The surface this binder covered was made of two helices and the loops around them, with charged side chains set among a few hydrophobic ones. It belonged to a GGDEF domain-containing protein from Shewanella, and the binder was a 72-residue miniprotein with three helices. All structures and effects here came from computer prediction, and real binding may differ.

The target sequence: MQKLASVDPLTGLYNRRQLTAVFEHCLVTHRRSEEQFGLLLLDVDHFKTINDRYGHDAGDLMLTHLASLMKVHSRHDDWAFRVGGEEFCLLVVRSNQQLLQQVAERLRQDIEQHPGQYNDQKISFTVSIGIAVWPEDGSTFASLYRQADRRLYQAKKDGRNTVVA

The starting binder: MSLKEIISALHDLIDFLYQLLKTAPEEEKKKIRKAIRIALAIIYVLKVIYDRRNGRHQGRFNPNVLKSYLEQ

Computed backbone of the complex, before any changes:
């Protein structure tokens, strides 16, 4: 039960429940240092359109492709999660505002430039990303996540395929 | 040198290559972007290996990801 509840079976990423546990670990490890950490919330732009045009199997493959790219851009101690149907999270440890923004922008560009594949067909998609930095943007999981979520919403309102920090 | 250290060094190399892109002549940018893609491909393979050694489900290899990095 516990092991099944911690991993998303489609992508192999950790799930939302595990994000809370890893966040508490990050609090412990960062309180005694002057280092920050950050939370990137990502959402797949127009994911319903991908499913409507190509079918749900194609949408699922695009989510697994996205998860793989997230892991490539994770530094060795960073953590990647699927937190909703098309919503993902990267927890970037021992970082700062500048590095978080660089990671987010490079990941966004990498996703745009490297389409997923379904039945020998390339499917291009983009993501919108909201960034929140501990502790400036919130000292608790709830407050930090909420700030990242607000910025993700703003990224979508700004025209999608963009990063808001 | 551990897998974690090699992956960290590859991320450092990518950071350097992005700095070169900012000032590189246009005729050199294609080579620099390719070097970044190769480094990302190596990181992908090393992370699959690392995850398998640690018994993680994320250790599955997707050849289409590697192909995407190495093809133009």
């Amino acid at each position: 039960m516990q092991k099944l509840a911690s991993v998303d079976p489609l992508t192999g990423l950790y799930n939302r429940r595990q994000l809370t546990a890893v966040f508490e670990h990050c609090l412990v490890t960062h309180r005694r240092s002057e280092e920050q950490f950050g939370l990137l919330l990502l959402d797949v732009d127009h994911f319903k359109t991908i499913n409507d045009r190509y079918g749900h199997d194609a949408g699922d493959l695009m989510l697994t492709h996205l998860a793989s790219l997230m892991k490539v851009h994770s530094r060795h101690d960073d953590w990647a999660f699927r937190v909703g149907g098309e919503e993902f999270c990267l927890l970037v440890v021992r970082s700062n505002q500048q590095l978080l923004q660089q990671v987010a922008e490079r990941l966004r560009q990498d996703i745009e430039q490297h389409p997923g594949q379904y039945n020998d067909q390339k499917i291009s998609f983009t993501v919108s990303i909201g960034i929140a930095v501990w502790p400036e943007d919130g000292s608790t999981f709830a407050s930090l996540y909420r700030q990242a979520d607000r910025r993700l919403y703003q990224a979508k309102k700004d025209g999608r395929n963009t990063v808001v920090a | 040198m551990s897998l974690k250290e090699i992956i960290s060094a590859l991320h450092d190399l990518i950071d350097f290559l992005y700095q070169l892109l900012k000032t590189a002549p246009e005729e050199e940018k294609k080579k620099i972007r390719k070097a970044i893609r190769i480094a990302l491909a190596i990181i992908y393979v090393l992370k699959v290996i690392y995850d398998r050694r640690n018994g993680r489900h994320q250790g599955r290899f997707n050849p289409n990801v590697l192909k995407s990095y190495l093809e133009q």

Each trial began from the best design so far, and its changes were carried forward only if predicted affinity increased.

The first trial put proline in place of His57, a binder loop residue with no steady hold on the target. Predicted affinity increased. The proline rested against the target's Val7 and Tyr14, and its backbone formed a hydrogen bond with target Lys71. Proline restricts backbone motion, so it may have steadied the loop while offering a small nonpolar surface. It was kept.

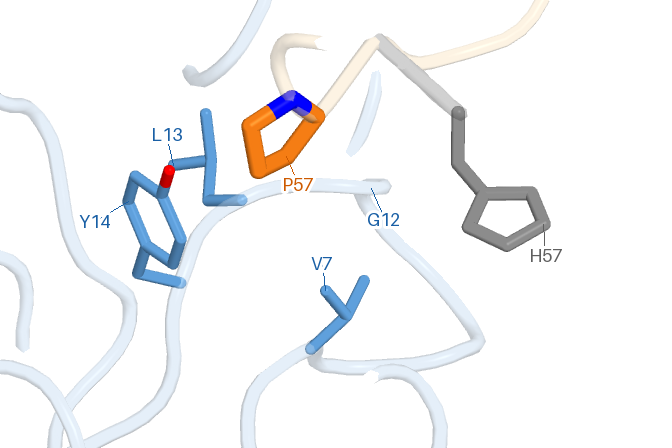
Proline in place of His57 near target Val7, Leu13 and Tyr14, with the old side chain gray, the new one orange and target residues blue. Dashes in these pictures mark polar contacts in a single prediction; the text follows the consensus of the predictions, so the two can differ.

Next came aspartate in place of Lys47, in the binder's second helix, where the lysine donated a hydrogen bond to the backbone of target Ser74. This change was expected to reduce affinity greatly, and the model could no longer place the binder with confidence. A short, negative side chain probably could not replace a long one that donated to a backbone oxygen.

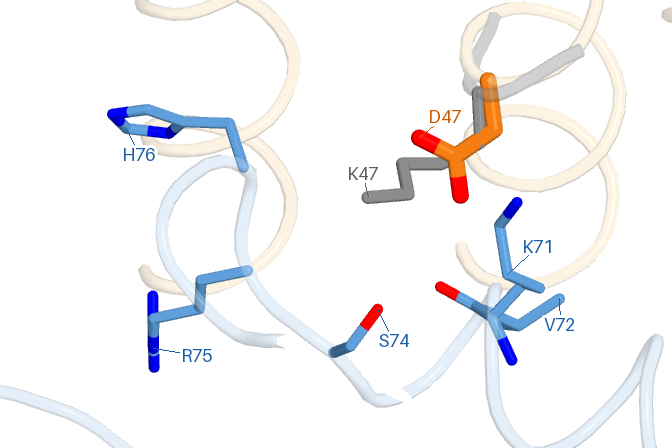
Aspartate in place of Lys47, with target Lys71, Ser74 and Arg75.

In the binder's first helix, Asp15 formed salt bridges with the target's Arg75 and Arg106. With methionine in its place, predicted affinity decreased sharply, and no reliable binding arrangement emerged. The likely cost was leaving two arginines without the negative charge they had shared.

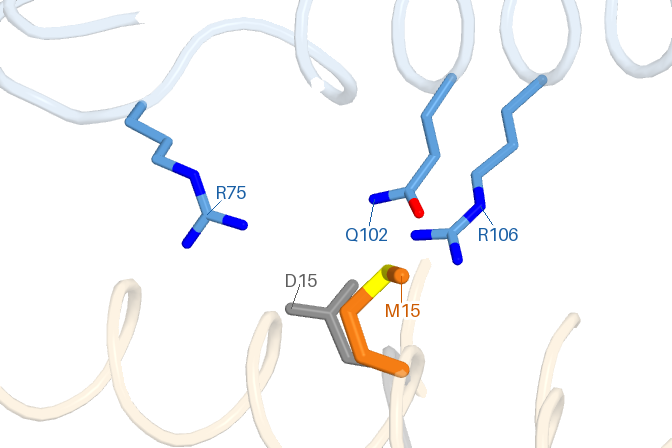
Methionine in place of Asp15, with target Arg75, Gln102 and Arg106.

The fourth trial paired glutamate in place of Ser8, in the first helix, with valine in place of Gly59, in the loop. The serine had no lasting target contact, and the glycine only grazed target Thr11 and Gly12. Together the changes were expected to enhance affinity. Glu8 lay against target His76 and hydrogen-bonded to it, while Val59 settled onto target Ala67, Ser68 and Lys71. The binder's Tyr44 also gained a hydrogen bond to target Ser68. Two underused positions had found partners, though their separate contributions were unknown. Both changes went forward.

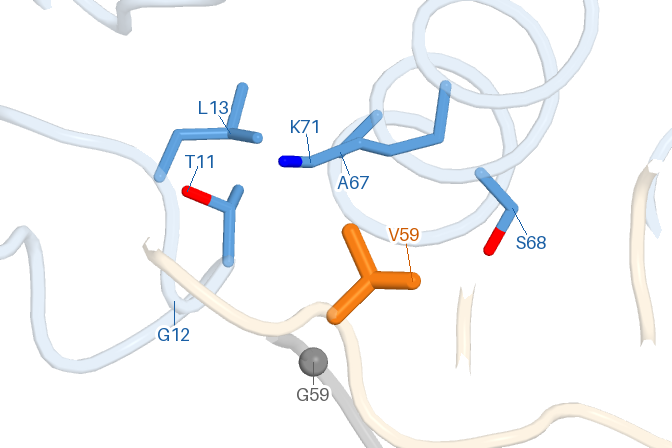
Valine in place of Gly59, with target Thr11, Gly12, Ala67, Ser68 and Lys71.

Then came leucine in place of Tyr18 and glutamate in place of Gln58. The first-helix tyrosine lay against target Arg106, and the loop glutamine shared a backbone hydrogen bond with target Gly12. There was a large decrease in predicted affinity, and the binder's position became uncertain. Leucine lacks the aromatic face that suits an arginine, but the added loop charge could also have been responsible.

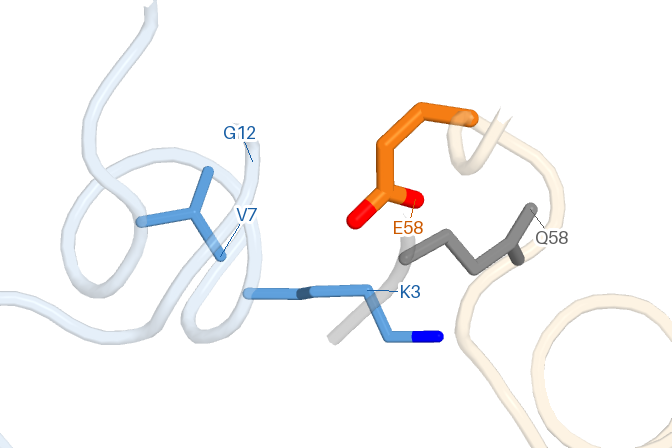
Glutamate in place of Gln58, with target Lys3, Val7 and Gly12.

Also in the binder's loop, Arg56 hydrogen-bonded to the backbone of target His76 and Asp78 and leaned on target Asp77 and Trp79. Aspartate in its place was expected to reduce affinity substantially. The new residue merely brushed target Lys3, and the binder's Glu8 and Tyr44 lost hydrogen bonds. A negative side chain was probably a poor match for a patch of backbone oxygens and aspartates.

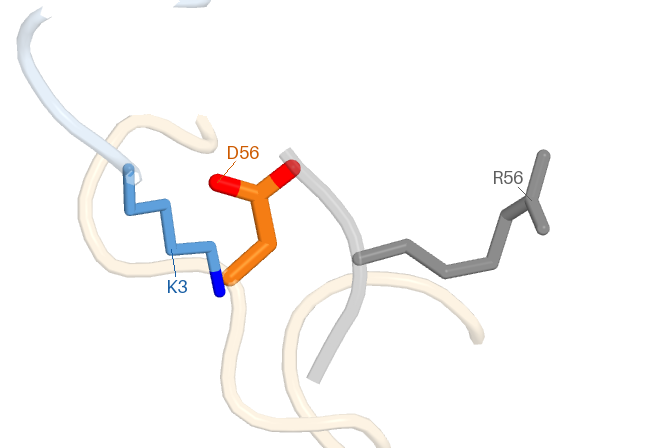
Aspartate in place of Arg56, with target Lys3.

The seventh trial tried tryptophan in place of Tyr50, a second-helix residue resting on target His76. Predicted affinity was essentially unchanged. Tryptophan kept that contact and added a hydrogen bond to the histidine's backbone, while the binder's Asp15 lost its salt bridge with target Arg75. Either aromatic ring seemed acceptable, and the tyrosine stayed.

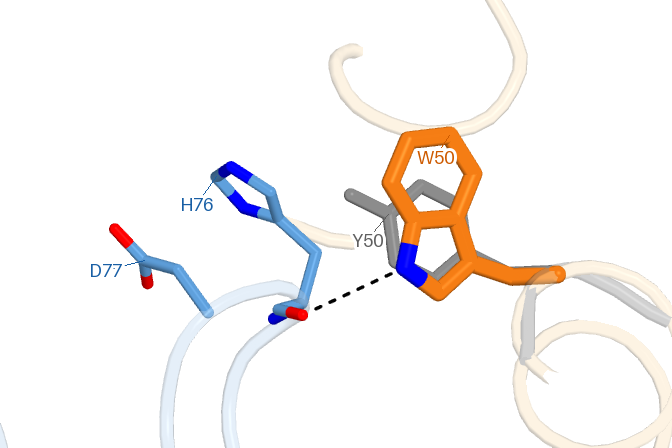
Tryptophan in place of Tyr50, with target His76 and Asp77.

Methionine in place of His11 was combined with leucine in place of Tyr69. In the binder's first helix, the histidine touched target His73 and Arg75. In its third, the tyrosine sat on target Leu69, Val72, Asp110 and His114 and hydrogen-bonded to the aspartate. Predicted affinity decreased steeply, with no dependable model of the complex. Both replacements gave up a ring and a polar group, and either loss might have mattered.

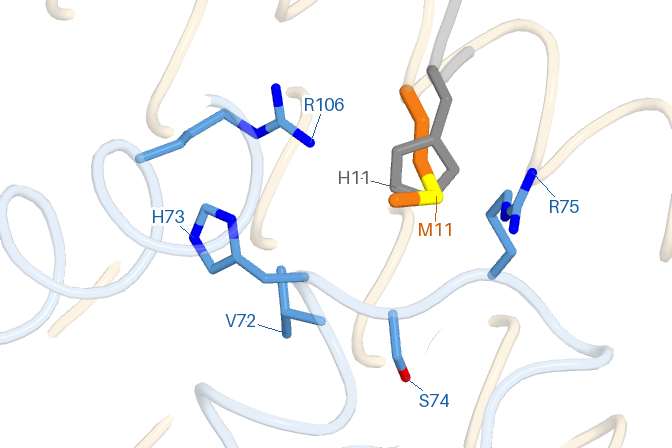
Methionine in place of His11, with target His73, Ser74 and Arg75.

Another pair put tyrosine in place of Asp15, the partner of target Arg75 and Arg106, and serine in place of Tyr50, which covered target His76. The pair was expected to reduce affinity greatly, and the model settled on no convincing arrangement. Removing the charge at position 15 may have been enough, given the methionine result, although the loss of the ring at 50 was not tested alone.

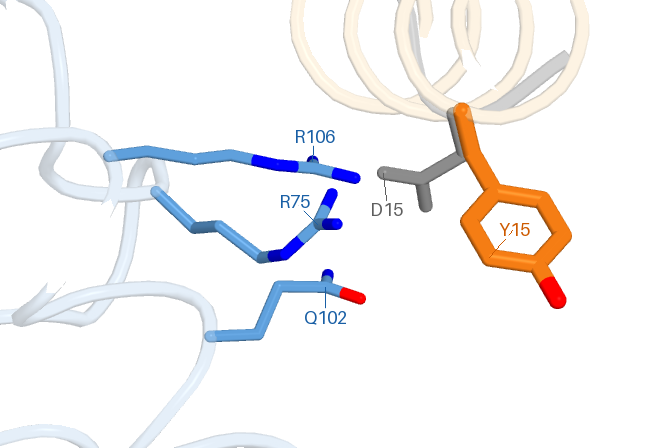
Tyrosine in place of Asp15, with target Arg75, Gln102 and Arg106.

The tenth trial moved to the binder's third helix, with asparagine in place of Val65 and tyrosine in place of Ser68. The valine lightly touched the target's His65, Ser68 and Leu69, and the binder's serine met target His114. Predicted affinity decreased markedly. Asn65 hydrogen-bonded to target His65 and Tyr68 still met His114, but the binder's Tyr44 lost contact with target Ser68, and its Asn64 with target Gln117. The new side chains may have shifted the helix at their neighbors' expense.

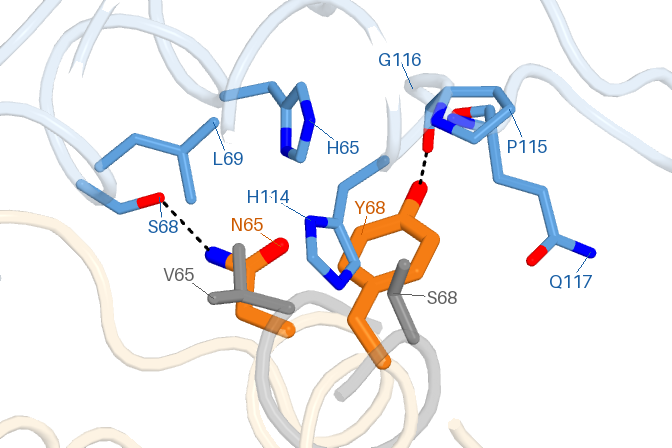
Asparagine in place of Val65 and tyrosine in place of Ser68, with target His65, Ser68, Leu69 and His114.

Phenylalanine in place of Val59 came with aspartate in place of Asn64. The loop valine contacted target Ala67, Ser68 and Lys71, and the third-helix asparagine touched target Gln117. These changes were expected to reduce affinity. Asp64 kept its partner, but Phe59 no longer met Ala67, and the binder's Arg56 and Pro57 each lost contacts. The larger ring may have displaced the loop, though the new charge could not be ruled out.

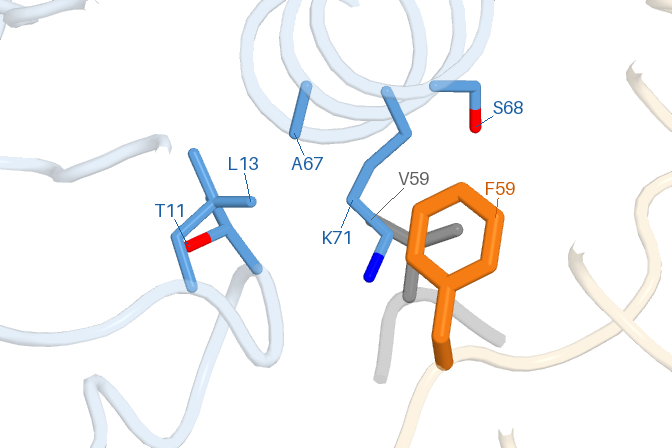
Phenylalanine in place of Val59, with target Ala67, Ser68 and Lys71.

In the binder's second helix, Tyr44 lay over target Ser68 and Val72 and hydrogen-bonded to the serine. Tryptophan in its place brought a large decrease in predicted affinity. It covered the same two residues without the hydrogen bond, while the binder's Arg60 gained one to the backbone of target Pro9. Tyrosine's size and hydroxyl probably fitted better, though these contacts hardly explained so large an effect.

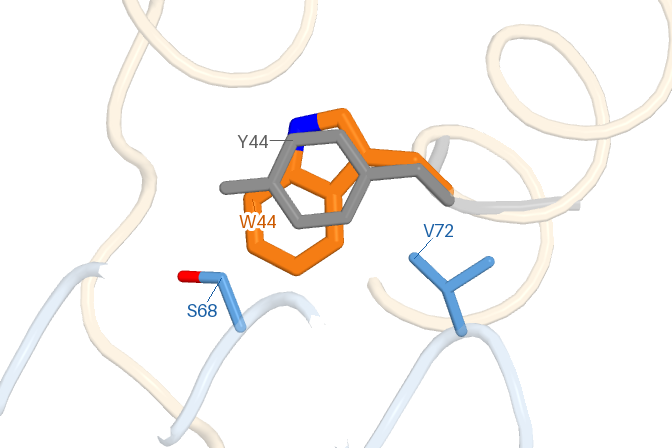
Tryptophan in place of Tyr44, with target Ser68 and Val72.

The thirteenth trial used tryptophan in place of His11, beside target His73 and Arg75, and lysine in place of Tyr69, whose ring spanned target Leu69, Val72, Asp110 and His114. Predicted affinity decreased greatly. Trp11 retained the histidine's partners, and Lys69 formed a salt bridge with Asp110 and touched His114, but it left Leu69 and Val72. The binder's Lys47 also lost several contacts. The salt bridge may have been poor compensation for the hydrophobic contact, although tryptophan's bulk could have contributed.

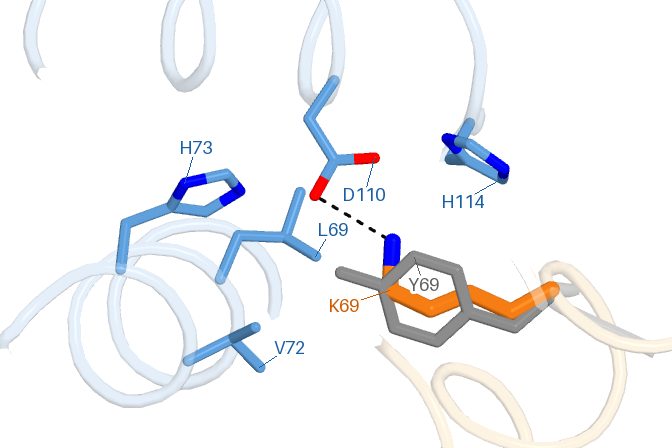
Lysine in place of Tyr69, with target Leu69, Val72, Asp110 and His114.

Back in the binder's loop, Pro57 now nestled against target Leu13 and Tyr14, with its backbone bonded to target Lys71. Tyrosine in its place was expected to reduce affinity considerably. The backbone bond survived, but the side-chain contacts disappeared and hydrogen bonds elsewhere rearranged. Like the original histidine, tyrosine apparently could not match proline's compact, rigid fit.

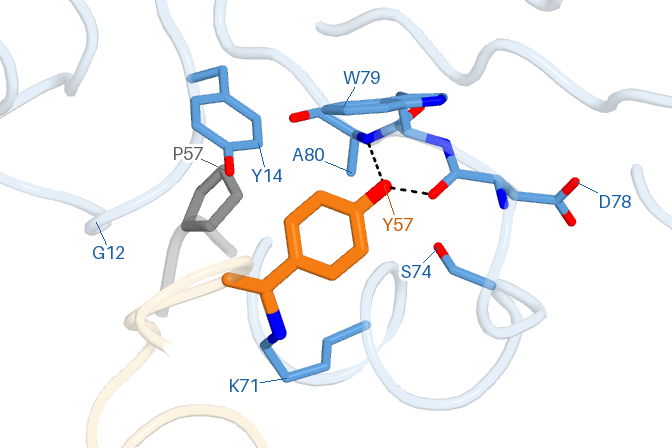
Tyrosine in place of Pro57, with target Gly12, Tyr14 and Lys71.

Methionine was then tried in place of Lys47. That lysine hydrogen-bonded to target Ser74 and the backbone of target Arg75, and lay against target Lys71 despite their like charges. Predicted affinity decreased sharply, and the model found no trustworthy placement. Methionine offered similar length without the repulsion, so this result and the aspartate one both suggested that the hydrogen-bonding amino group was what counted.

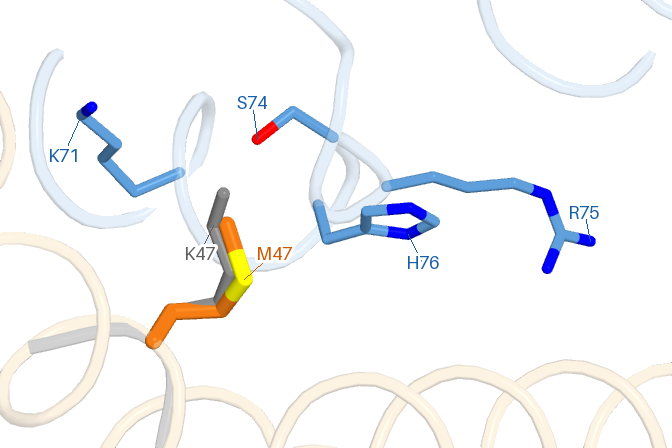
Methionine in place of Lys47, with target Lys71, Ser74 and Arg75.

The sixteenth trial joined glutamate in place of Asp51 with aspartate in place of Gly55. The second-helix aspartate formed a salt bridge with target Lys71, while the loop glycine had no regular partner. Predicted affinity decreased. Glu51 preserved the bridge and Asp55 added one with target Lys3, but the binder's Glu8 and Tyr44 lost hydrogen bonds and those of its Lys47 shifted. Either the longer acid or the loss of a flexible glycine may have disturbed the fit.

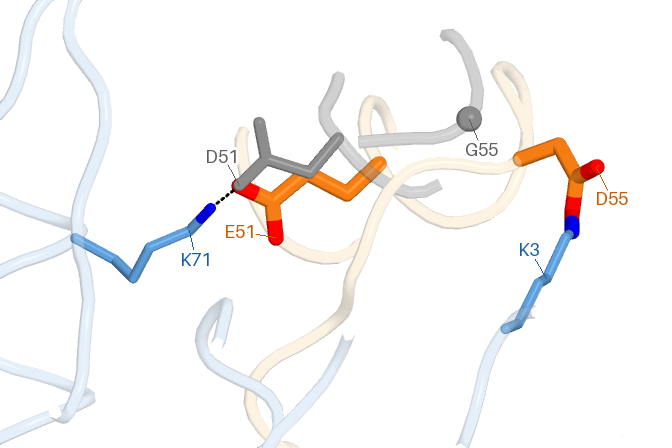
Glutamate in place of Asp51 and aspartate in place of Gly55, with target Lys3 and Lys71.

Asparagine in place of Tyr69 was tested alone, at the position that touched target Leu69, Val72 and His114 and hydrogen-bonded to target Asp110. It was expected to reduce affinity greatly, and the complex could not be modelled with confidence. Asparagine was probably too short to span that site. Leucine and lysine, tried alongside other changes, had likewise lacked tyrosine's combination of a broad ring and a hydroxyl.

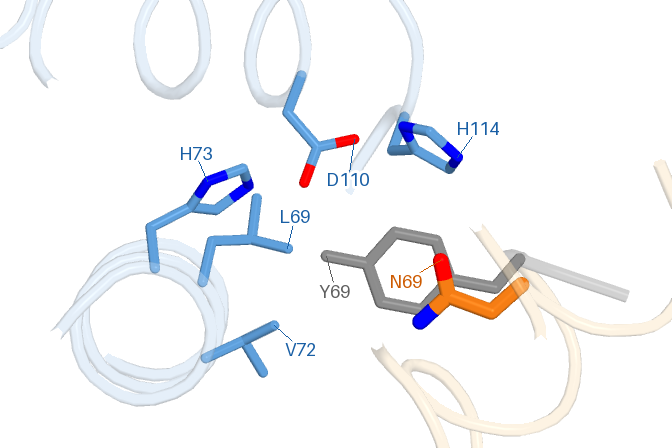
Asparagine in place of Tyr69, with target Leu69, Val72, Asp110 and His114.

Leu40, in the binder's second helix, touched only target Val72. With arginine in its place, predicted affinity increased. The arginine kept that contact, extended across target His73 and formed a salt bridge with target Asp110, although the binder's Glu8 and Arg56 each lost an interaction. Its long chain seemed to do leucine's job while delivering a charge to a nearby acid. This change was carried forward.

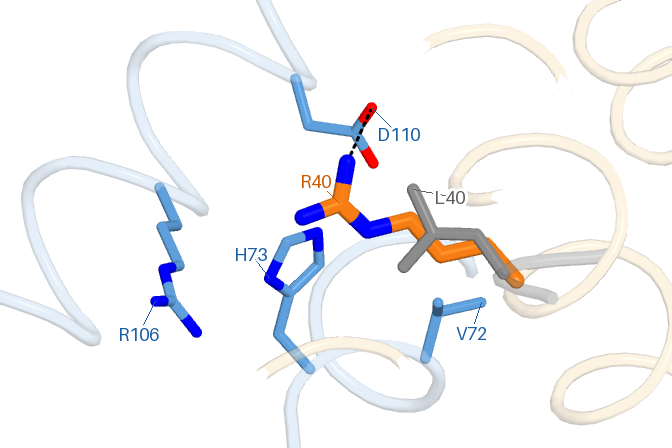
Arginine in place of Leu40, with target Val72, His73 and Asp110.

The nineteenth trial put glutamate in place of Asp15, which bridged target Arg75 and Arg106. Predicted affinity stayed about the same. Glutamate kept the salt bridge with Arg106 and exchanged the other for a hydrogen bond to target Gln102, while the binder's His11 lost contact with target His73. Set beside the uncharged replacements, this suggested that charge mattered more than length. The aspartate remained.

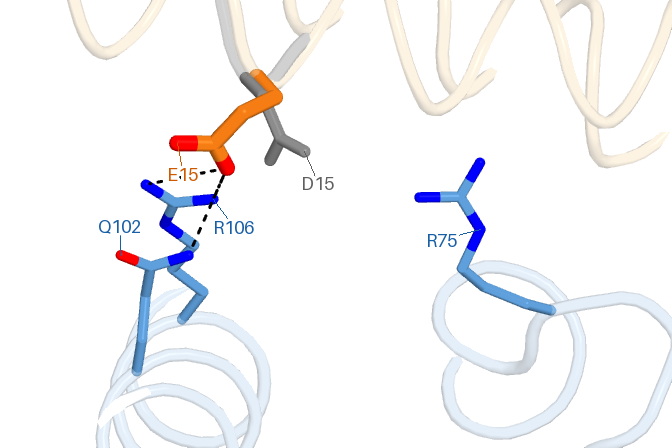
Glutamate in place of Asp15, with target Arg75, Gln102 and Arg106.

The best design overall was the one from the eighteenth trial, with glutamate in place of Ser8, arginine in place of Leu40, proline in place of His57 and valine in place of Gly59. Its interface was modelled with confidence, and its predicted affinity was far above that of the starting binder.

The final sequence: MSLKEIIEALHDLIDFLYQLLKTAPEEEKKKIRKAIRIARAIIYVLKVIYDRRNGRPQVRFNPNVLKSYLEQ

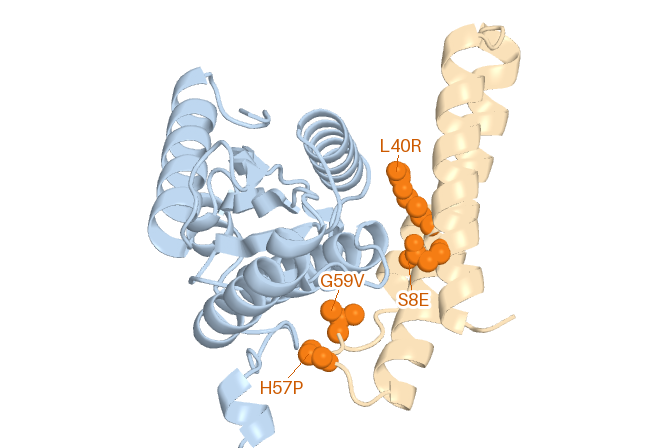
The whole final complex, with the target pale blue, the binder pale orange and the side chains that differ from the start as orange spheres.

For this target, the predictions favored a covered hydrophobic center surrounded by well-matched polar groups. At the center, target Val72 was met by the binder's Arg40, Ile43, Tyr44 and Tyr69. Tyrosine suited both 44 and 69, where it could pack and hydrogen-bond at once, and arginine at 40 reached target Asp110. The target's Arg75 and Arg106 called for an acid at binder position 15, with Glu8 and Asp12 also pairing with Arg75 in the final model. The backbone around target Ser74 favored lysine at 47, and target Lys71 paired with the acid at 51. Tyrosine or tryptophan served at 50, against target His76. The binder's loop did best with compact proline at 57 and valine at 59, and with arginine over aspartate at 56. His11 and Tyr18 also lined the interface, but were never changed alone.

The predictions argued against removing the charges at binder positions 15 and 47, giving up the tyrosines at 44 and 69, or putting large rings in the loop. A new salt bridge or hydrogen bond was not enough by itself. The changes they favored gave lightly used positions more contact while leaving the main interactions in place.